# Reading a nanobody interface, one variant at a time

The target is an ABM domain-containing protein, or possibly one domain of it. Its site combines two helical stretches with a neighboring loop.

Target: MLGPRHRRARDGVAFAVVIEVDNSREDPEEGRRGLREELLPVLRGLPGFQSAQLMAAHERGLGFACVVFATREQAEELAGWFTVGAVIRPGVTVVRNEVIEVVASA

Starting nanobody: QVQLQESGGGLVQAGGSLRLSCAASGGTVPLFYMAWFRQAPGKAREFAAGINLRLGITDYEDSVKGRFTISRDNAKNTMYLQMNSLKPEDTAVYYCAASTYFSARVLVSESDYDYWGKGTQVTVSS

Co-folded model of the target and the binder:
């Protein structure tokens, strides 16, 4: 008699650090260079790094990052670098910082 | 809002050693960089040594490499500069500087630093 196979849930629950910044006083060209050439390489070197989306809408004073790690503890390490209220570049202030579970991705 | 207080300067004979300290207080946001700049008489203030507080990366101006060591104690919010094999040309006012700016490298320009101490005199006699 064949019963239904037990299928494991997706292996490896991932966690995202979700960061919003106010970048209204940042020069947009320098902001984009800093994200591409300075922040992203550091993120890629962090333990458990899986992916990052680094986004900016400077005309709205908005910067947003979603950085995915293999474990909650790894995500929380990065979150601790960018606490709410921190000025992380001249003219860039962290306004939101959350660590949340990744439910689905493509 | 961040306040930086240097200490440890003084008079020392050539070949001697000094340890400078910089205590950071005030401010509610993390610092990413701290550095020592120095200004010799009649000269521009220049980068001497720096540390990226998150990544632990250090950098040194060429003339001090191998003689100066920068370090920090996170629990005390204090940065140190151990200066060995001192030479008369090391005579200068040494300034502590700090930045909240994040970068993957050590920042070497004065304009990268938002907070400055008042400086401490180091005099090396021959």
């Amino acid at each position: 008699m064949l019963g239904p196979r037990h299928r494991r849930a997706r292996d490896g629950v991932a966690f995202a650090v979700v960061i919003e910044v106010d970048n209204s006083r940042e020069d947009p060209e320098e902001g984009r260079r800093g994200l591409r050439e300075e922040l992203l390489p550091v993120l890629r070197g962090l333990p458990g790094f899986q992916s990052a989306q680094l986004m900016a809408a400077h005309e709205r004073g908005l910067g947003f990052a979603c950085v995915v790690f293999a474990t909650r503890e790894q995500a929380e390490e990065l979150a601790g670098w960018f606490t709410v209220g921190a000025v992380i570049r001249p003219g860039v202030t962290v306004v939101r910082n959350e660590v949340i579970e990744v439910v689905a991705s493509a | 809002q961040v306040q930086l207080q240097e200490s440890g300067g003084g008079l020392v004979q050539a070949g001697g050693s000094l340890r400078l300290s910089c205590a950071a207080s005030g401010g509610t946001v993390p610092l990413f960089y701290m550095a020592w700049f120095r200004q010799a008489p009649g000269k521009a203030r220049e980068f001497a040594a720096g540390i990226n507080l998150r990544l632990g990366i250090t950098d040194y101006e060429d003339s001090v490499k191998g003689r100066f060591t920068i370090s920090r104690d996170n629990a005390k919010n204090t940065m140190y500069l151990q200066m060995n094999s001192l030479k008369p040309e090391d005579t200068a006012v040494y300034y502590c500087a700090a930045s909240t700016y994040f970068s993957a490298r050590v920042l070497v320009s004065e304009s990268d630093y938002d907070y400055w101490g008042k400086g401490t005199q180091v005099t090396v006699s021959s």

The target's helices present E38, L39, V42 and W81, while the loop carries F82 and V87 through P90. Numbering is sequential along each chain rather than by an antibody scheme, and all substitutions are in the binder. Every structure and binding outcome here is predicted, and nothing is measured.

## Variant 1

Q: What does Y33V, in CDR1, do to the starting design?

A: It brings a predicted gain and becomes the running best. Neither tyrosine nor valine steadily touches the target, but binder F102 now packs against target E38, so the effect may be indirect.

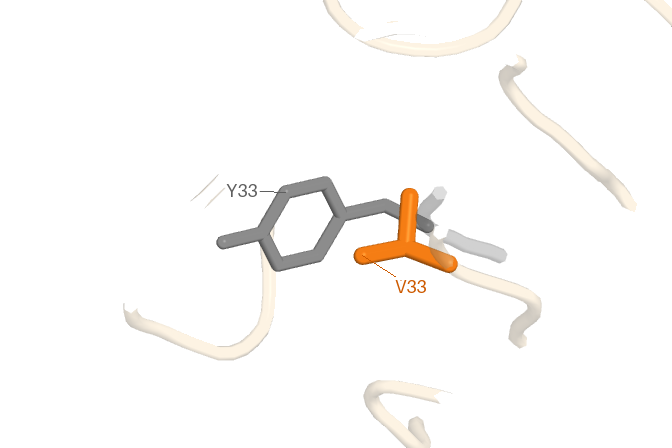
Y33V, with no target residue near enough to draw; close-ups show old side chains in gray, new ones in orange and target residues in blue. In every panel, a dashed line is a polar contact in that particular model; the text goes by what most predictions agree on, which may be fewer bonds.

## Variant 2

Q: What about F32P in CDR1 with Y101Q in CDR3?

A: The pair gives a large predicted loss and is dropped. Binder F32 had rested on target W81, and binder Y101 on target V87 through P90. Now no reliable placement emerges. Losing either ring could matter, as could proline's constraint on the backbone.

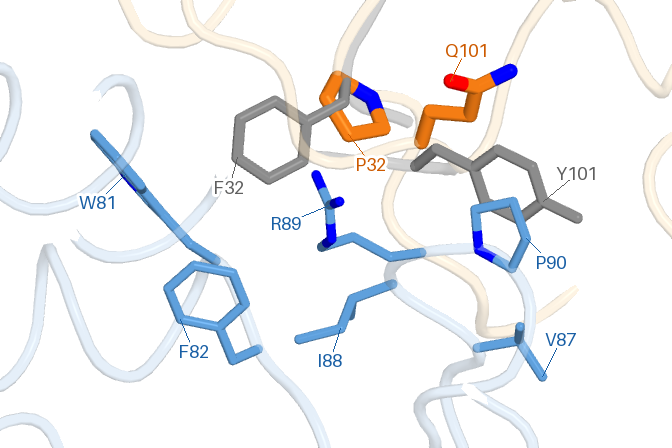
F32P and Y101Q laid onto the earlier pose, beside target W81, F82 and V87 through P90.

## Variant 3

Q: Does R54K, in CDR2, make a difference?

A: Yes, a predicted gain, and it is kept. Both positively charged side chains lie against target W81, so the contacts do not explain the preference.

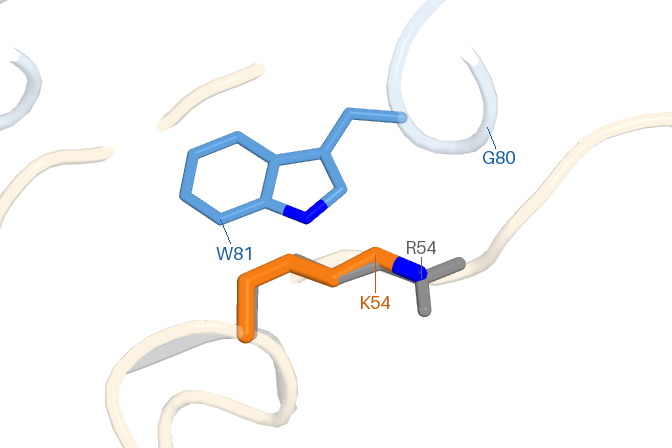
R54K beside target G80 and W81.

## Variant 4

Q: How does F32W fare alongside A104L in CDR3?

A: The predicted loss is large, and neither is kept. Binder F32 had touched target W81 and F82, and binder A104 had sat against target E38. The variant has no dependable pose, perhaps because one or both larger side chains crowd the interface.

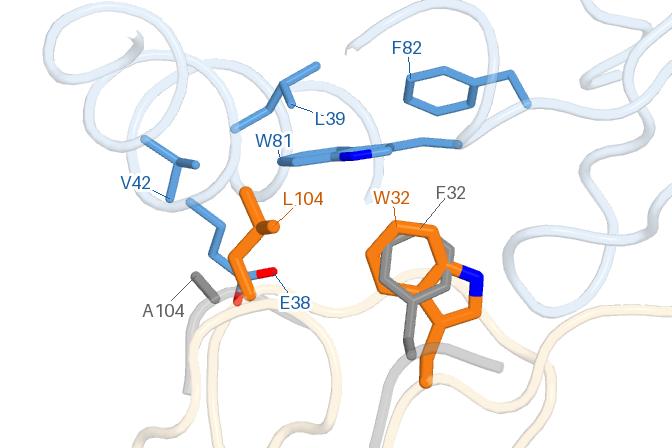
F32W and A104L with target E38, L39, V42, W81 and F82.

## Variant 5

Q: What follows from V29K and P30G in CDR1, plus Y101M?

A: A predicted gain carries all three into the running best. Binder positions 29 and 30 trade packing on target A86 and T83 for glancing contact with G80 and W81. Flexible, nonpolar methionine still covers target I88, R89 and P90, though not V87. Binder F102 shifts from target V42, W81 and F82 toward G34, I88 and R89. No single substitution can take the credit.

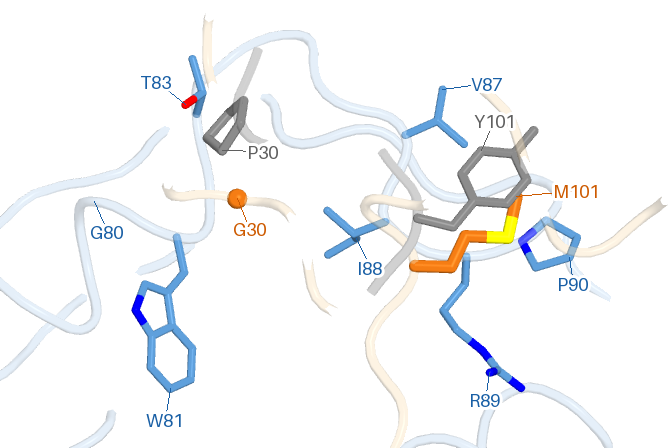
Y101M and P30G with target G80, W81, T83 and V87 through P90.

## Variant 6

Q: And if K29S replaces the new lysine?

A: A loss is predicted, so lysine stays. Lysine only grazes target G80 and W81, and serine grazes G80 and T83. The cause may lie elsewhere: despite some new contacts, binder F32 loses target F82, and binder F102 loses target G34 and I88.

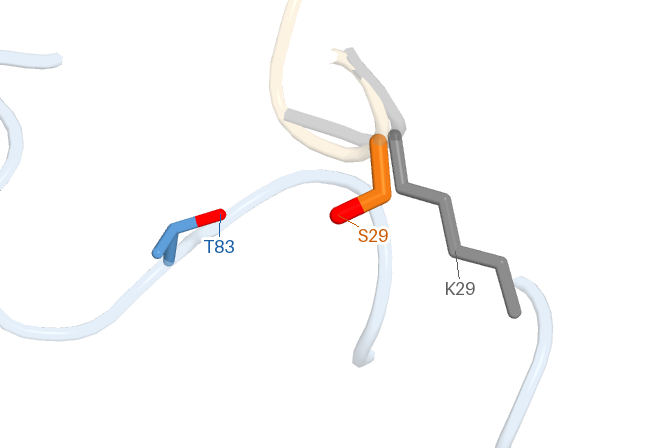
K29S near target T83, with the old binder laid onto the new pose.

## Variant 7

Q: What does R105Q do in CDR3?

A: It produces a predicted loss and is set aside. Arginine forms a salt bridge with target E38 while sitting near the like charge of target R33. Neutral glutamine holds no steady contact, suggesting that the attraction outweighs the repulsion.

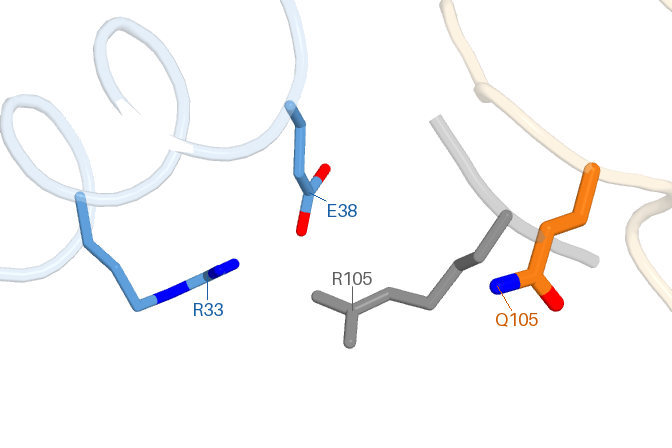
R105Q with target R33 and E38.

## Variant 8

Q: How do F102L, S103A and R105K work together in CDR3?

A: With a large predicted loss, they leave the running best unchanged. Binder F102 had nestled among target G34, E38, L39, I88 and R89, while binder S103 and R105 engaged target E38. The variant cannot be placed with confidence. The charge survives, but a ring and a hydroxyl disappear, and the three effects cannot be separated.

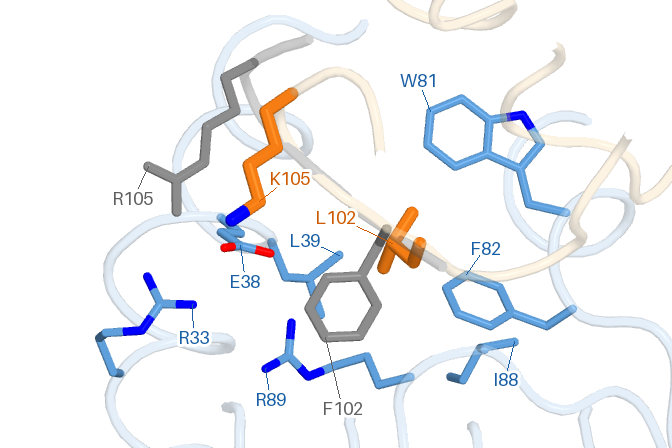
F102L and R105K with target residues including R33, E38, L39 and I88.

## Variant 9

Q: What happens with F32V alone?

A: The result is a large predicted loss, so phenylalanine remains. Its ring lies against target W81 and F82, whereas valine scarcely reaches W81. Binder F102 also shifts back toward target V42, W81 and F82. This aromatic patch seems to need more reach than a small hydrophobic side chain offers.

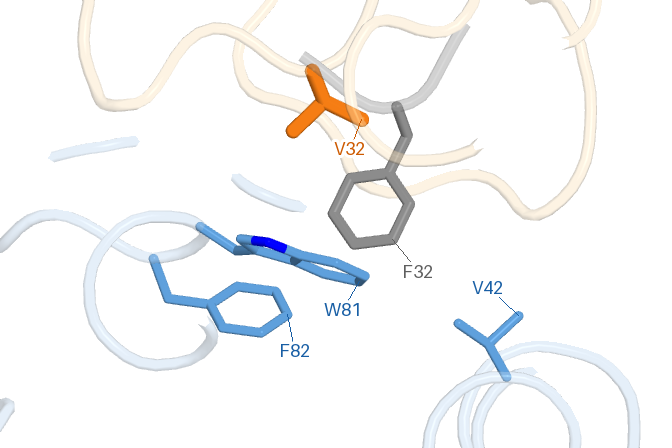
F32V with target V42, W81 and F82.

## Variant 10

Q: How does R105L compare with the running best?

A: It shows a predicted loss and is discarded. Leucine cannot form the salt bridge to target E38 and finds no lasting contact of its own, again suggesting that charge matters here.

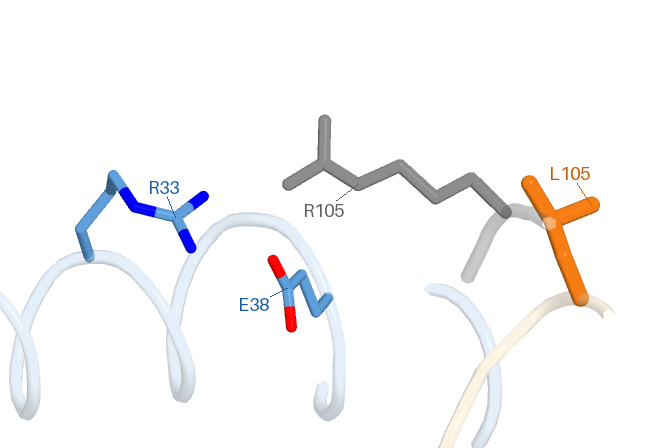
R105L with target R33 and E38.

## Variant 11

Q: What comes of pairing L55P in CDR2 with F102R?

A: A large predicted loss rules out the pair. Binder L55 had touched target V42, and binder F102 had spanned the target's helix and loop. Now the pose is uncertain. Burying a charge near target L39 and I88 may be costly, or proline may distort CDR2.

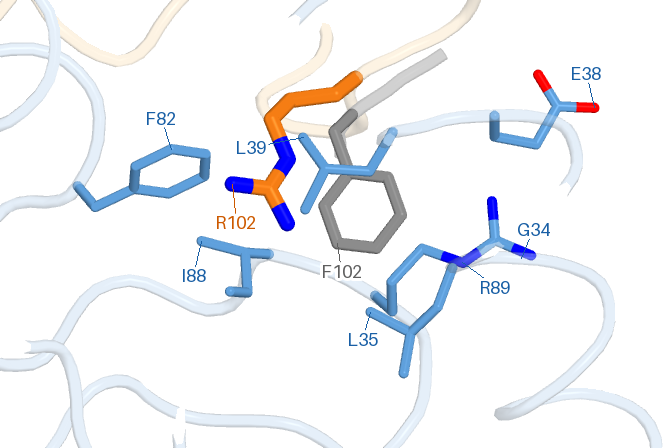
F102R laid onto the earlier pose, among target residues including E38, L39, I88 and R89.

## Variant 12

Q: What is the effect of S103V?

A: A large loss is predicted, and serine is retained. Its hydroxyl hydrogen-bonds to target E38, while valine merely brushes E38 and R89. Binder A104 also loses its backbone hydrogen bond to target E38 and its packing against P41. The branched, nonpolar replacement appears to unsettle its neighbor too.

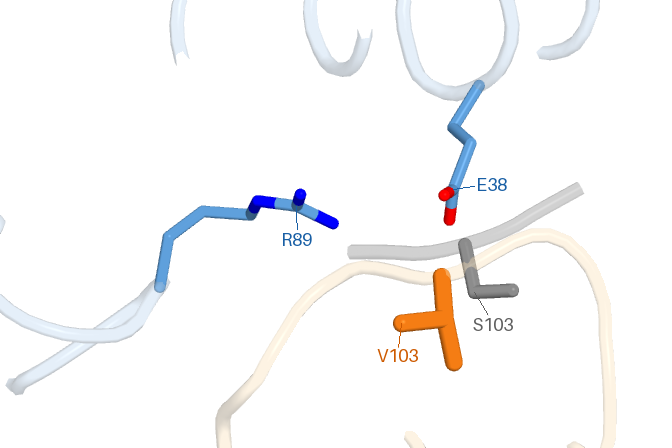
S103V with target E38 and R89.

## Variant 13

Q: Where do T100P, F102H and S103T, all in CDR3, lead?

A: They lead to a large predicted loss, and none is kept. The original residues hydrogen-bond to the target at V87, I88 and E38, respectively, but the variant finds no convincing pose. Proline's rigidity, histidine's polarity or threonine's branching could each contribute.

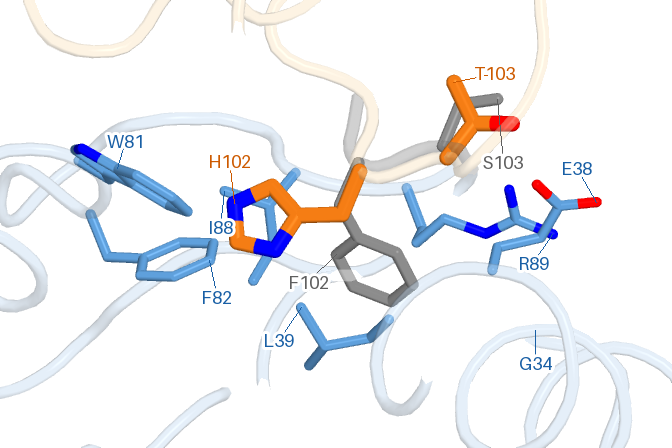
F102H and S103T laid onto the earlier pose, near target residues including E38, L39 and I88.

## Variant 14

Q: What if R105E reverses the charge?

A: The outcome is a predicted loss, so arginine stays. Glutamate might seem suited to target R33, yet it makes no stable contact. As with glutamine and leucine, the salt bridge to target E38 vanishes and packing shifts at binder F32 and F102, a plausible shared explanation.

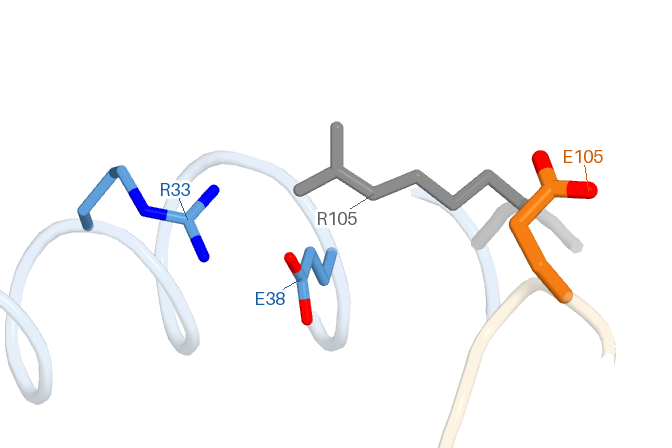
R105E with target R33 and E38.

## Variant 15

Q: How do T100A and F102Y fare together?

A: They yield a predicted gain and join the running best. Alanine gives up threonine's hydrogen bond to the backbone of target V87, only skimming V87 and I88. Tyrosine preserves phenylalanine's packing and its backbone hydrogen bonds to target I88 and R89. Its hydroxyl has no evident new partner, so the contacts leave the gain unexplained.

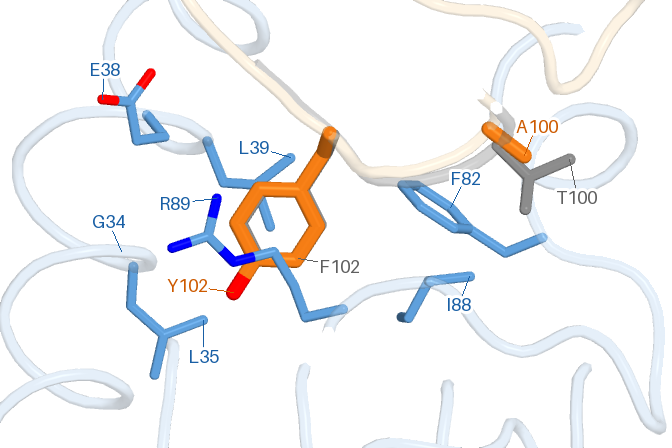
T100A and F102Y with target residues including G34, E38, L39, I88 and R89.

## Variant 16

Q: What does L107Y, further along CDR3, change?

A: The prediction is essentially level, and leucine stays. Leucine has no regular target contact, while tyrosine hydrogen-bonds to target R89. That bond may simply replace bonds to water.

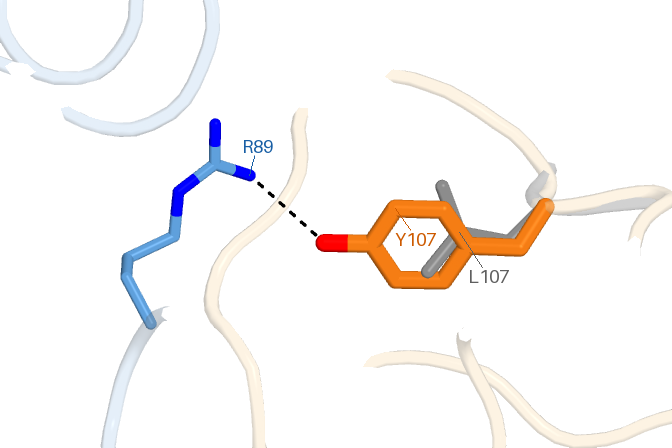
L107Y with target R89.

## The overall best

Variant 15 is the overall best, a large predicted gain over the start, with a confidently modelled interface. It carries V29K, P30G, Y33V, R54K, T100A, Y101M and F102Y.

Final nanobody: QVQLQESGGGLVQAGGSLRLSCAASGGTKGLFVMAWFRQAPGKAREFAAGINLKLGITDYEDSVKGRFTISRDNAKNTMYLQMNSLKPEDTAVYYCAASAMYSARVLVSESDYDYWGKGTQVTVSS

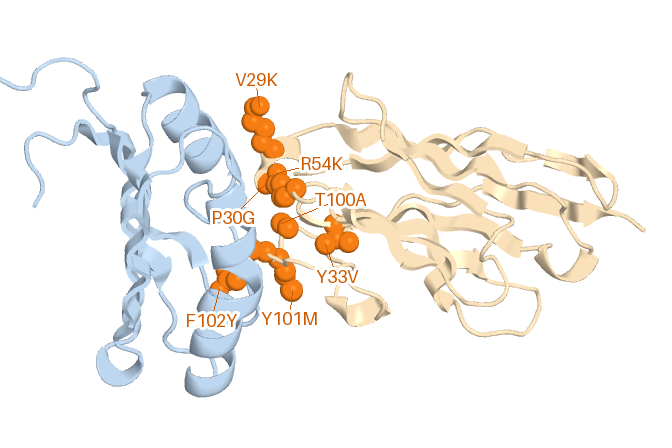
The final complex, with the target pale blue, the binder pale orange and side chains that differ from the start as orange spheres.

## What this target wants

The predictions favor a CDR3 that bridges the target's helix and loop. At binder position 102, that means tyrosine or phenylalanine near target L39 and I88, with backbone hydrogen bonds to the loop. Binder M101 covers target I88 through P90. Target E38 is the polar anchor, engaged by the binder's S103 hydroxyl, A104 backbone and R105 charge.

Beyond CDR3, they favor phenylalanine at binder position 32, lysine at 54 and leucine at 55, together covering target V42, W81 and F82. Binder V33 and K29 are also preferred, for less obvious reasons.

The predictions argue against valine at binder position 32 or 103, and against neutral or acidic replacements at 105. Prolines, extra bulk at 32 and 104, and leucine, arginine or histidine at 102 also warrant caution, though those substitutions appear only in combinations.